# Mutating a minibinder against a nuclear transport factor 2 family protein

The target was a nuclear transport factor 2 family protein from Pseudomonadota.

Target sequence: MTNFLSRWHKSIEDKIVDSTMMVDEVEFCSPLVYKPIIGVEMVTKYLIAANDVLNNPNFRYISEFTDQNKACLVFETKLDDIEVTGIDLIEWNDEEKMVKLSVFIRPFSALTKVGEHMSMKLNAMS

Starting binder, the first template: SEEEVESLLRQARILVRFMRESKAKGRPLTPETRASFRRHFEFLKRRLGGNPEALREFLRLARAR

Co-folded model of the target and the binder:
């Protein structure tokens, strides 16, 4: 397990978002909207919200695939009794900082439920 | 490191902004959101604890929230 992935798993376990793990121009591709979010300030905001929604007591990673500075982490969680399956596709640089995170979620009903909770959370934080 | 300290203080300012914006709209934080902010503030406090000047600035930011 790489140093970056060890820190990533620790941050998920501790339920925190650590902005020192990201480059300033980090890119976040949400499963809900087409346009990527660019920049550590806005990405930190969105990841805190996503962490509060998805990283609940039912959250777990069930598979992990890595190739050099990229990882595909398959997760399961539950939201309002709806089972959620998704993928965190992570890319980091040689300085062990995340440059891009893409999140994919299935099925459509789970994605819809996640979108409802994310919209409420982000609206409350703005 | 100096870069790390700057990054941590930036995150503290982000959290304070979120809390201030919520208060300005008259919405009390839910227990879950308050716990999340507390967790992040404690994380930042631990990471800054070895730098007295940065910790002083962090505590000033945390008090102002």
């Amino acid at each position: 397990m790489t140093n970056f992935l060890s820190r990533w798993h620790k941050s998920i376990e501790d339920k925190i978002v650590d902005s020192t793990m990201m480059v300033d121009e980090v890119e976040f591709c949400s499963p809900l909207v087409y346009k990527p979010i660019i920049g550590v300030e806005m990405v930190t905001k969105y990841l805190i919200a996503a962490n509060d929604v998805l990283n609940n007591p039912n959250f777990r990673y069930i598979s992990e695939f890595t190739d050099q500075n990229k990882a595909c982490l398959v997760f399961e969680t539950k939201l309002d009794d709806i089972e959620v399956t998704g993928i965190d596709l992570i890319e980091w640089n040689d300085e062990e900082k995340m440059v891009k995170l893409s999140v994919f979620i299935r099925p459509f009903s789970a994605l819809t439920k996640v979108g409802e909770h994310m919209s409420m959370k982000l609206n409350a934080m703005s | 490191s100096e870069e790390e300290v700057e990054s941590l203080l930036r995150q503290a300012r982000i959290l304070v902004r979120f809390m201030r914006e919520s208060k300005a709209k008259g919405r009390p934080l839910t227990p879950e959101t308050r716990a999340s902010f507390r967790r992040h503030f404690e994380f930042l406090k631990r990471r800054l604890g070895g730098n007295p000047e940065a910790l002083r600035e962090f505590l000033r930011l945390a008090r102002a929230r």

All structures and binding effects described here were computed, and none was measured.

## His40 to Trp, Phe43 to Met

On binder helix 2, His40 lay against target Ile16, Val17 and Ile48 and hydrogen-bonded to the Val17 backbone, while Phe43 rested on target Ile16 and Asp18. The mutant scored far below the template. No reliable binding pose emerged, so contacts could not explain the loss, although tryptophan may have been too bulky.

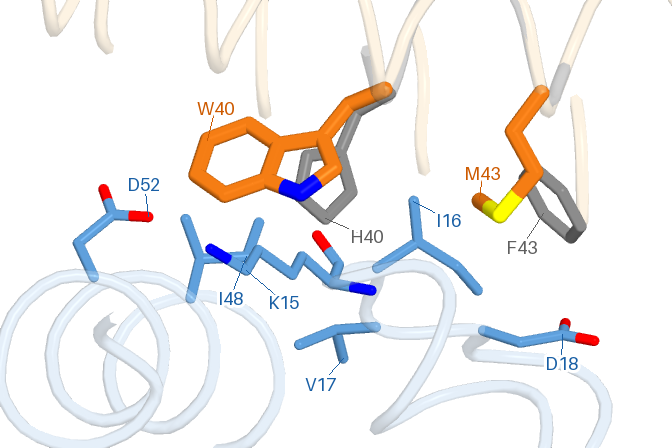
His40 to Trp and Phe43 to Met, overlaid on the template's pose near target Ile16, Val17 and Ile48, with old side chains gray, new ones orange and target residues blue. Throughout, dashed lines are the polar contacts of just the one model drawn; the text counts only contacts that most of the models share.

## Lys25 to Tyr, Arg47 to Tyr

Lys25, in the binder's loop, touched target Ser126 and hydrogen-bonded to its backbone. Arg47 on helix 2 formed a salt bridge with target Asp18, close to the like-charged target Arg7. The predicted effect was strongly negative. The binder could not be placed with confidence; losing the salt bridge was one possible cause.

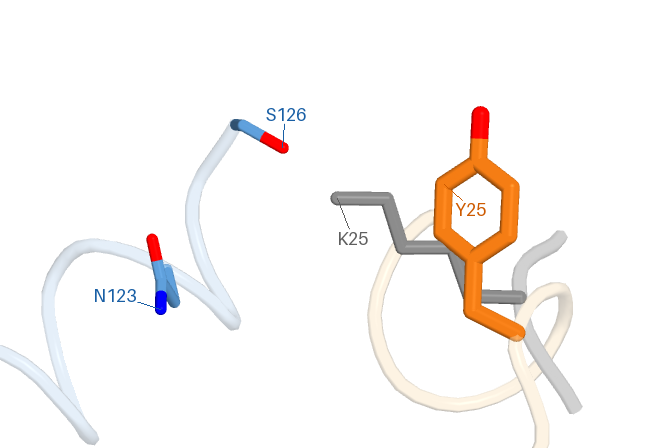
Lys25 to Tyr beside target Asn123 and Ser126.

## Glu21 to Ser, Phe43 to Leu

Glu21 on helix 1 only grazed target Met125 and Ser126, whereas Phe43 covered target Ile16 and Asp18. These mutations were predicted to diminish binding greatly, and the pose was uncertain. Phe43 had more contact to lose, making it the likelier cause, though it was not changed alone.

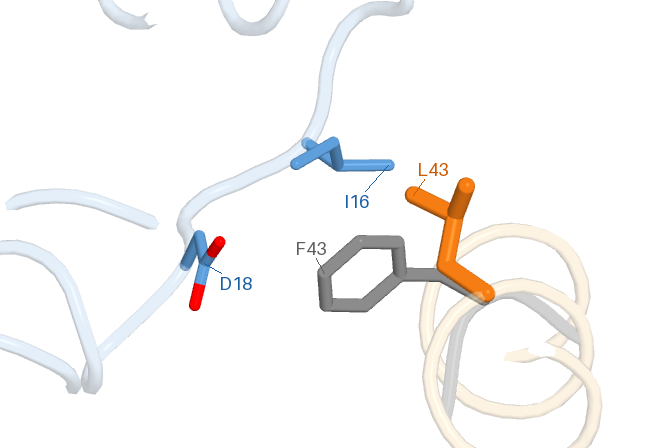
Phe43 to Leu, overlaid on the template's pose, with target Ile16 and Asp18.

## Arg17 to Tyr, Lys25 to Ala

Arg17 on helix 1 made a salt bridge with target Glu41, and Lys25 held target Ser126. The mutant was expected to be a much weaker binder. It gave no dependable pose, but tyrosine cannot supply arginine's charge, nor alanine lysine's reach, and either loss may have mattered.

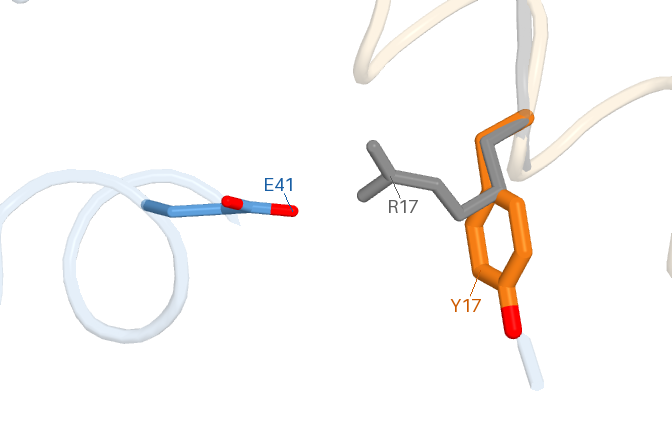
Arg17 to Tyr, overlaid on the template's pose, with target Glu41.

## Thr30 to Asp

Loop residue Thr30 had no lasting contact with the target. Its replacement was predicted to boost binding. Asp30 formed a salt bridge with target Lys121, and probably helped because it added a charge pair without giving up an existing contact. This mutant became the template.

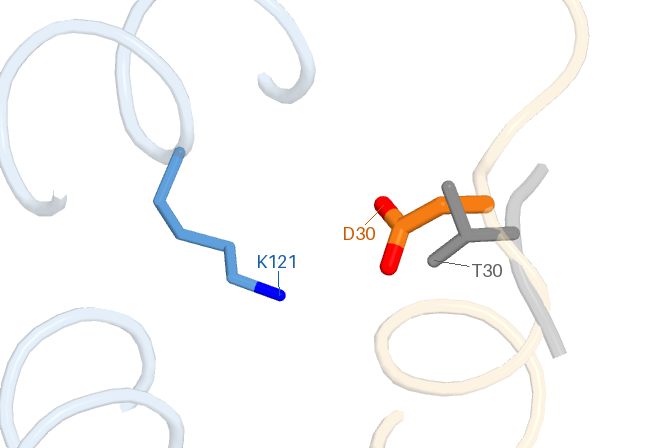
Thr30 to Asp beside target Lys121.

## Glu3 to Arg, Arg10 to Met

Both helix 1 residues made salt bridges, Glu3 with target Lys97 and Arg10 with target Asp24. The modelled interface deteriorated. The binder shifted, with Arg3 taking over target Asp24 and Met10 settling on target Val40, Glu41 and Thr44. Binder Gln11 gained contact with target Asp18 but lost its hydrogen bonds to the backbone of target Val17 and Ser19, apparently a poor exchange.

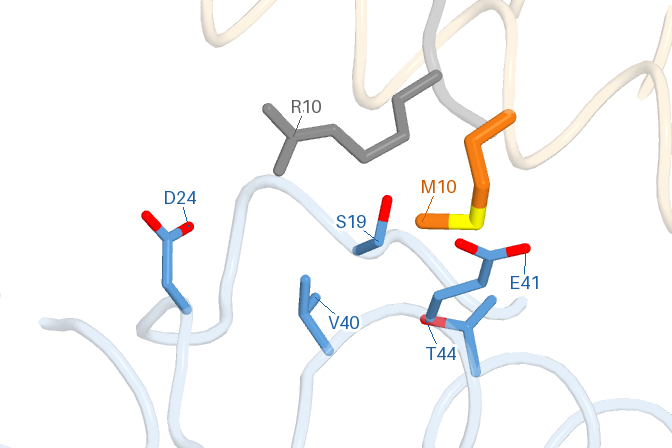
Arg10 to Met with target Asp24, Val40, Glu41 and Thr44.

## Phe18 to Leu, His40 to Asn

Phe18 on helix 1 leaned on target Lys45 and Met125, and His40 sat among target Ile16, Val17 and Ile48. The mutant scored above the template and replaced it. Leu18 still touched target Lys45, while Asn40 retained target Ile16 and the hydrogen bond to the Val17 backbone. Binder Glu32 now met target Asp52. The smaller side chains may have let the helices seat better, but neither mutation could be credited alone.

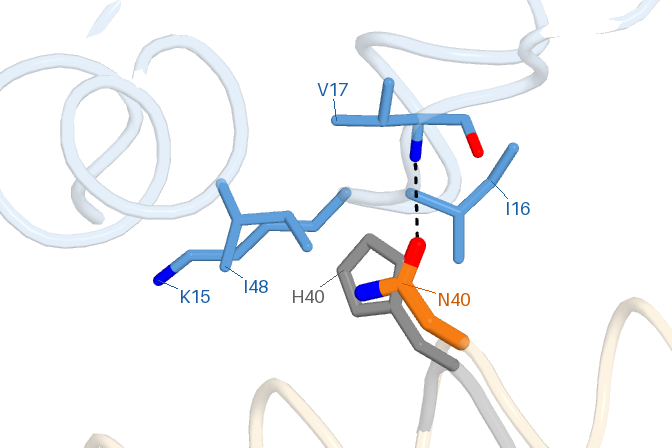
His40 to Asn with target Ile16, Val17 and Ile48.

## Arg39 to Asn, Phe43 to Val

Arg39 on helix 2 lay along target Lys15 despite their like charges, hydrogen-bonded to its backbone and paired with target Asp52. Phe43 still covered target Ile16 and Asp18. The predicted effect was sharply negative, leaving no trustworthy pose. Shortening two side chains one helical turn apart plausibly removed much of this helix's grip.

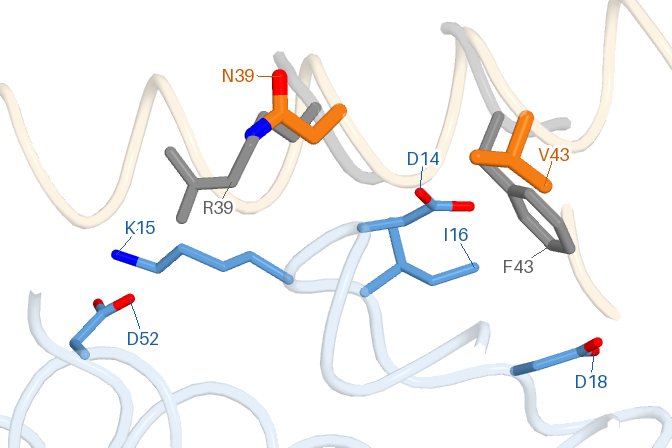
Arg39 to Asn and Phe43 to Val with target Lys15, Ile16, Asp18 and Asp52.

## Leu8 to Ile, Glu32 to Gln

Leu8 on helix 1 rested on target Thr20. Glu32 on helix 2 made a salt bridge with target Lys121 but also pressed against the negatively charged target Asp52. The modelled interface improved, and both mutations were carried forward. Ile8 scarcely reached target Thr20, while Gln32 hydrogen-bonded to target Lys121 and the Asp52 backbone. Binder Arg47 also gained a hydrogen bond to target Thr20. The neutral amide probably relieved the repulsion while keeping both partners.

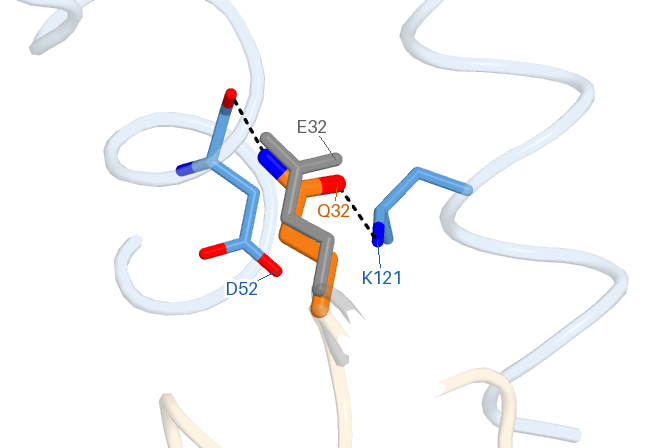
Glu32 to Gln with target Asp52 and Lys121.

## Gln11 to Trp

Gln11 on helix 1 lay against target Asp18 and Ser19, hydrogen-bonding to the Ser19 side chain and the backbone of target Val17 and Ser19. The mutant scored far below the template. Trp11 spread across target Val17 to Thr20 and kept the Val17 bond, but made none with Ser19. Broader packing apparently did not repay the lost hydrogen bonds on this largely polar loop.

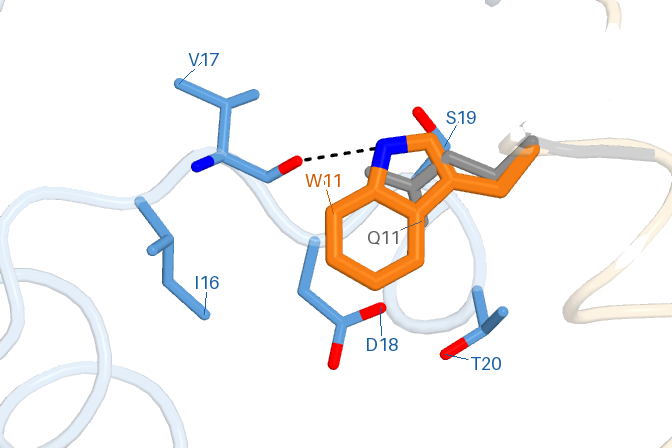
Gln11 to Trp with target Val17, Asp18, Ser19 and Thr20.

## Gln11 to Trp, Lys25 to Asn

In the template, Gln11 hydrogen-bonded to target Val17 and Ser19, and Lys25 to target Ser126. Together the mutations were predicted to diminish binding severely. Trp11 again lacked the Ser19 bonds, and the shorter Asn25 only brushed target Ala124 and Ser126. Binder Arg39 also lost its salt bridge with target Asp52. Since tryptophan alone had caused a large drop, the role of Asn25 remained unclear.

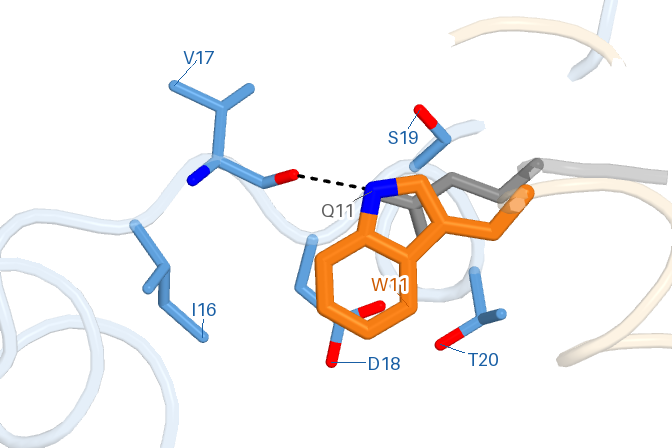
Gln11 to Trp beside target residues Ile16 to Thr20.

## Ala24 to Glu

Ala24, at the end of helix 1, made no consistent target contact. A weaker binder was expected from this mutation. Glu24 found no partner either, while binder Ser22 lost its packing and backbone hydrogen bond with target Met125, and binder Arg39 its salt bridge with target Asp52. The harm therefore seemed indirect.

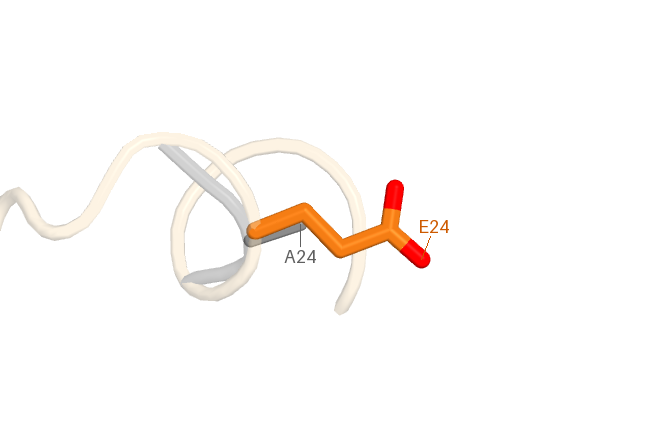
Ala24 to Glu, with no target residue near enough to draw.

## Gln11 to Trp, Arg27 to Lys

Gln11 held target Val17 and Ser19, and loop residue Arg27 hydrogen-bonded to the backbone of target Asn123. The modelled interface deteriorated greatly. Trp11 packed much as before, and Lys27 had no stable target contact. The missing bonds to target Ser19 were again a plausible cause.

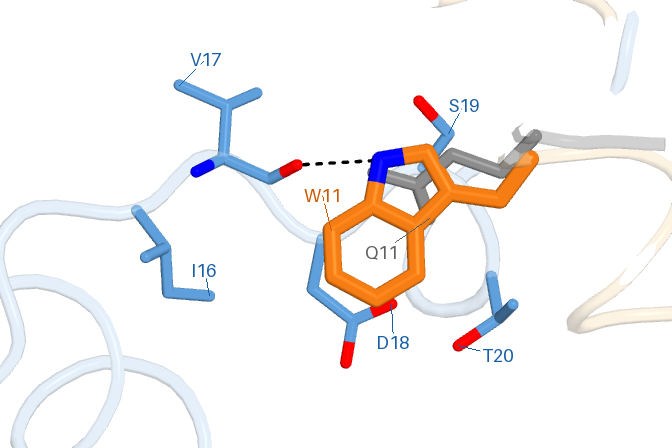
Gln11 to Trp near target Ile16, Val17, Asp18 and Ser19.

## Asp30 to Glu, Arg39 to Leu

Asp30 paired with target Lys121, while Arg39 linked target Lys15 and Asp52. The predicted effect was negative. Glu30 preserved its salt bridge, but Leu39 merely skimmed target Asp14, Lys15 and Ile16, and new contacts from binder Thr33 and Phe37 did not compensate. Leucine's side chain offers neither charge nor hydrogen bonding, so position 39 was the likelier source of the loss.

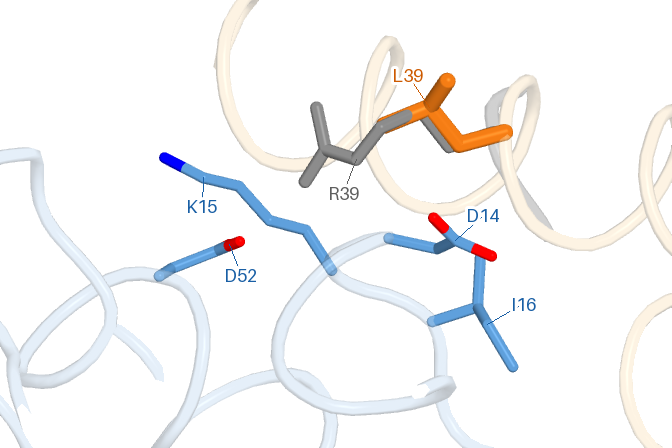
Arg39 to Leu with target Asp14, Lys15, Ile16 and Asp52.

## Ile8 to Leu

Ile8 had only marginal contact with target Thr20. Restoring the original leucine left predicted binding about unchanged, and the template kept Ile8. Leu8 rested on target Thr20 again, while binder Arg47 lost its hydrogen bond to that residue. The tie suggested that Glu32 to Gln had supplied the gain when positions 8 and 32 were mutated together.

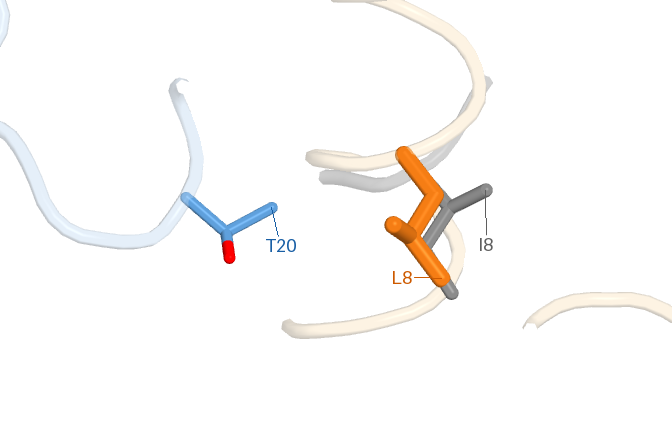
Ile8 to Leu beside target Thr20.

## Arg27 to Lys, Leu44 to Val

Arg27 bonded to the backbone of target Asn123, whereas Leu44 on helix 2 had no persistent target contact. The mutant was expected to be a stronger binder and became the template. Neither new residue engaged the target steadily. Binder Arg17 gained packing against target Glu41, and binder Gln11 no longer hydrogen-bonded to target Ser19. These contacts did not explain the gain.

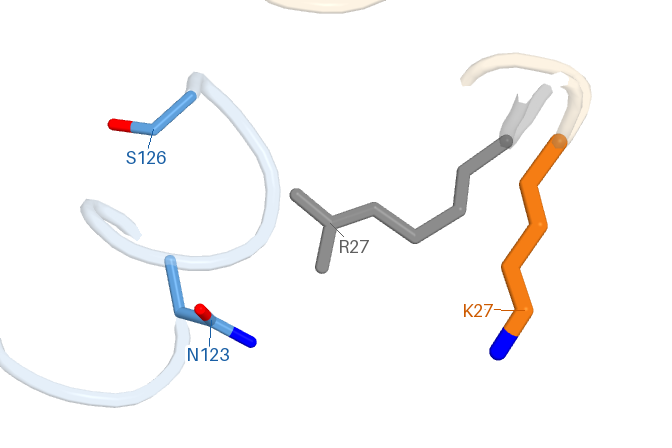
Arg27 to Lys with target Asn123 and Ser126.

## Gln11 to Trp alongside Lys27 and Val44

In this template, Gln11 touched target Asp18 and Ser19 but hydrogen-bonded only to the target Val17 backbone. The mutant scored about level with the template, and Gln11 stayed. Trp11 kept that bond and covered target Ile16 to Thr20, perhaps costing little because there were no Ser19 bonds left to lose. Only Val44 distinguished this sequence from the earlier mutant with Trp11 and Lys27, suggesting that it helped indirectly, possibly through packing within the binder.

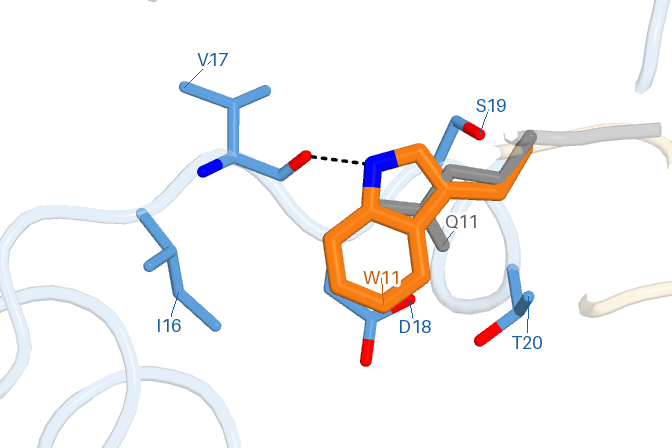
Gln11 to Trp with the target stretch from Ile16 to Thr20.

## The final design and what the target favored

The best design carried Leu8 to Ile, Phe18 to Leu, Arg27 to Lys, Thr30 to Asp, Glu32 to Gln, His40 to Asn and Leu44 to Val. It scored far above the starting binder, and its interface was predicted with confidence.

Final sequence: SEEEVESILRQARILVRLMRESKAKGKPLDPQTRASFRRNFEFVKRRLGGNPEALREFLRLARAR

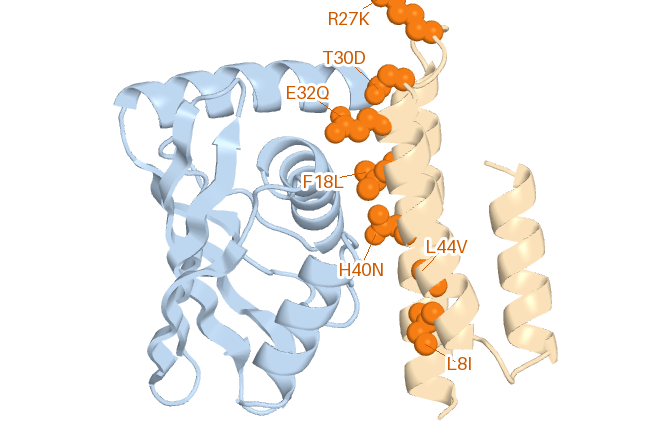
The whole final complex, with the target pale blue, the binder pale orange and side chains that differ from the start as orange spheres.

The predictions favored careful matching of the target's charges. Around target Lys121 and Asp52, this meant an acid at binder position 30 to pair with the lysine, and a neutral amide at 32, where an acid would crowd the aspartate. Binder Thr33 and Ser36 added hydrogen bonds to the same patch. Binder arginines 10, 17, 39 and 47 paired with target Asp24, Glu41, Asp52 and Asp18, respectively. Every mutant that replaced one scored lower, although each also carried a second mutation.

Along the target loop from Lys15 to Thr20, the predictions favored amides at binder positions 11 and 40, both bonding to the target Val17 backbone, with aromatic Phe43 covering target Ile16 and Asp18. Aliphatic binder residues Ile14 and Leu18 supplied packing against the target helix from Val40 to Lys45.

The predictions argued against glutamate at binder position 24, and against tryptophan at 11 wherever glutamine still bonded to target Ser19. Less certainly, because the evidence came from paired mutations, they also disfavored tryptophan at 40, replacing Lys25, and exchanging Phe43 for a smaller nonaromatic side chain.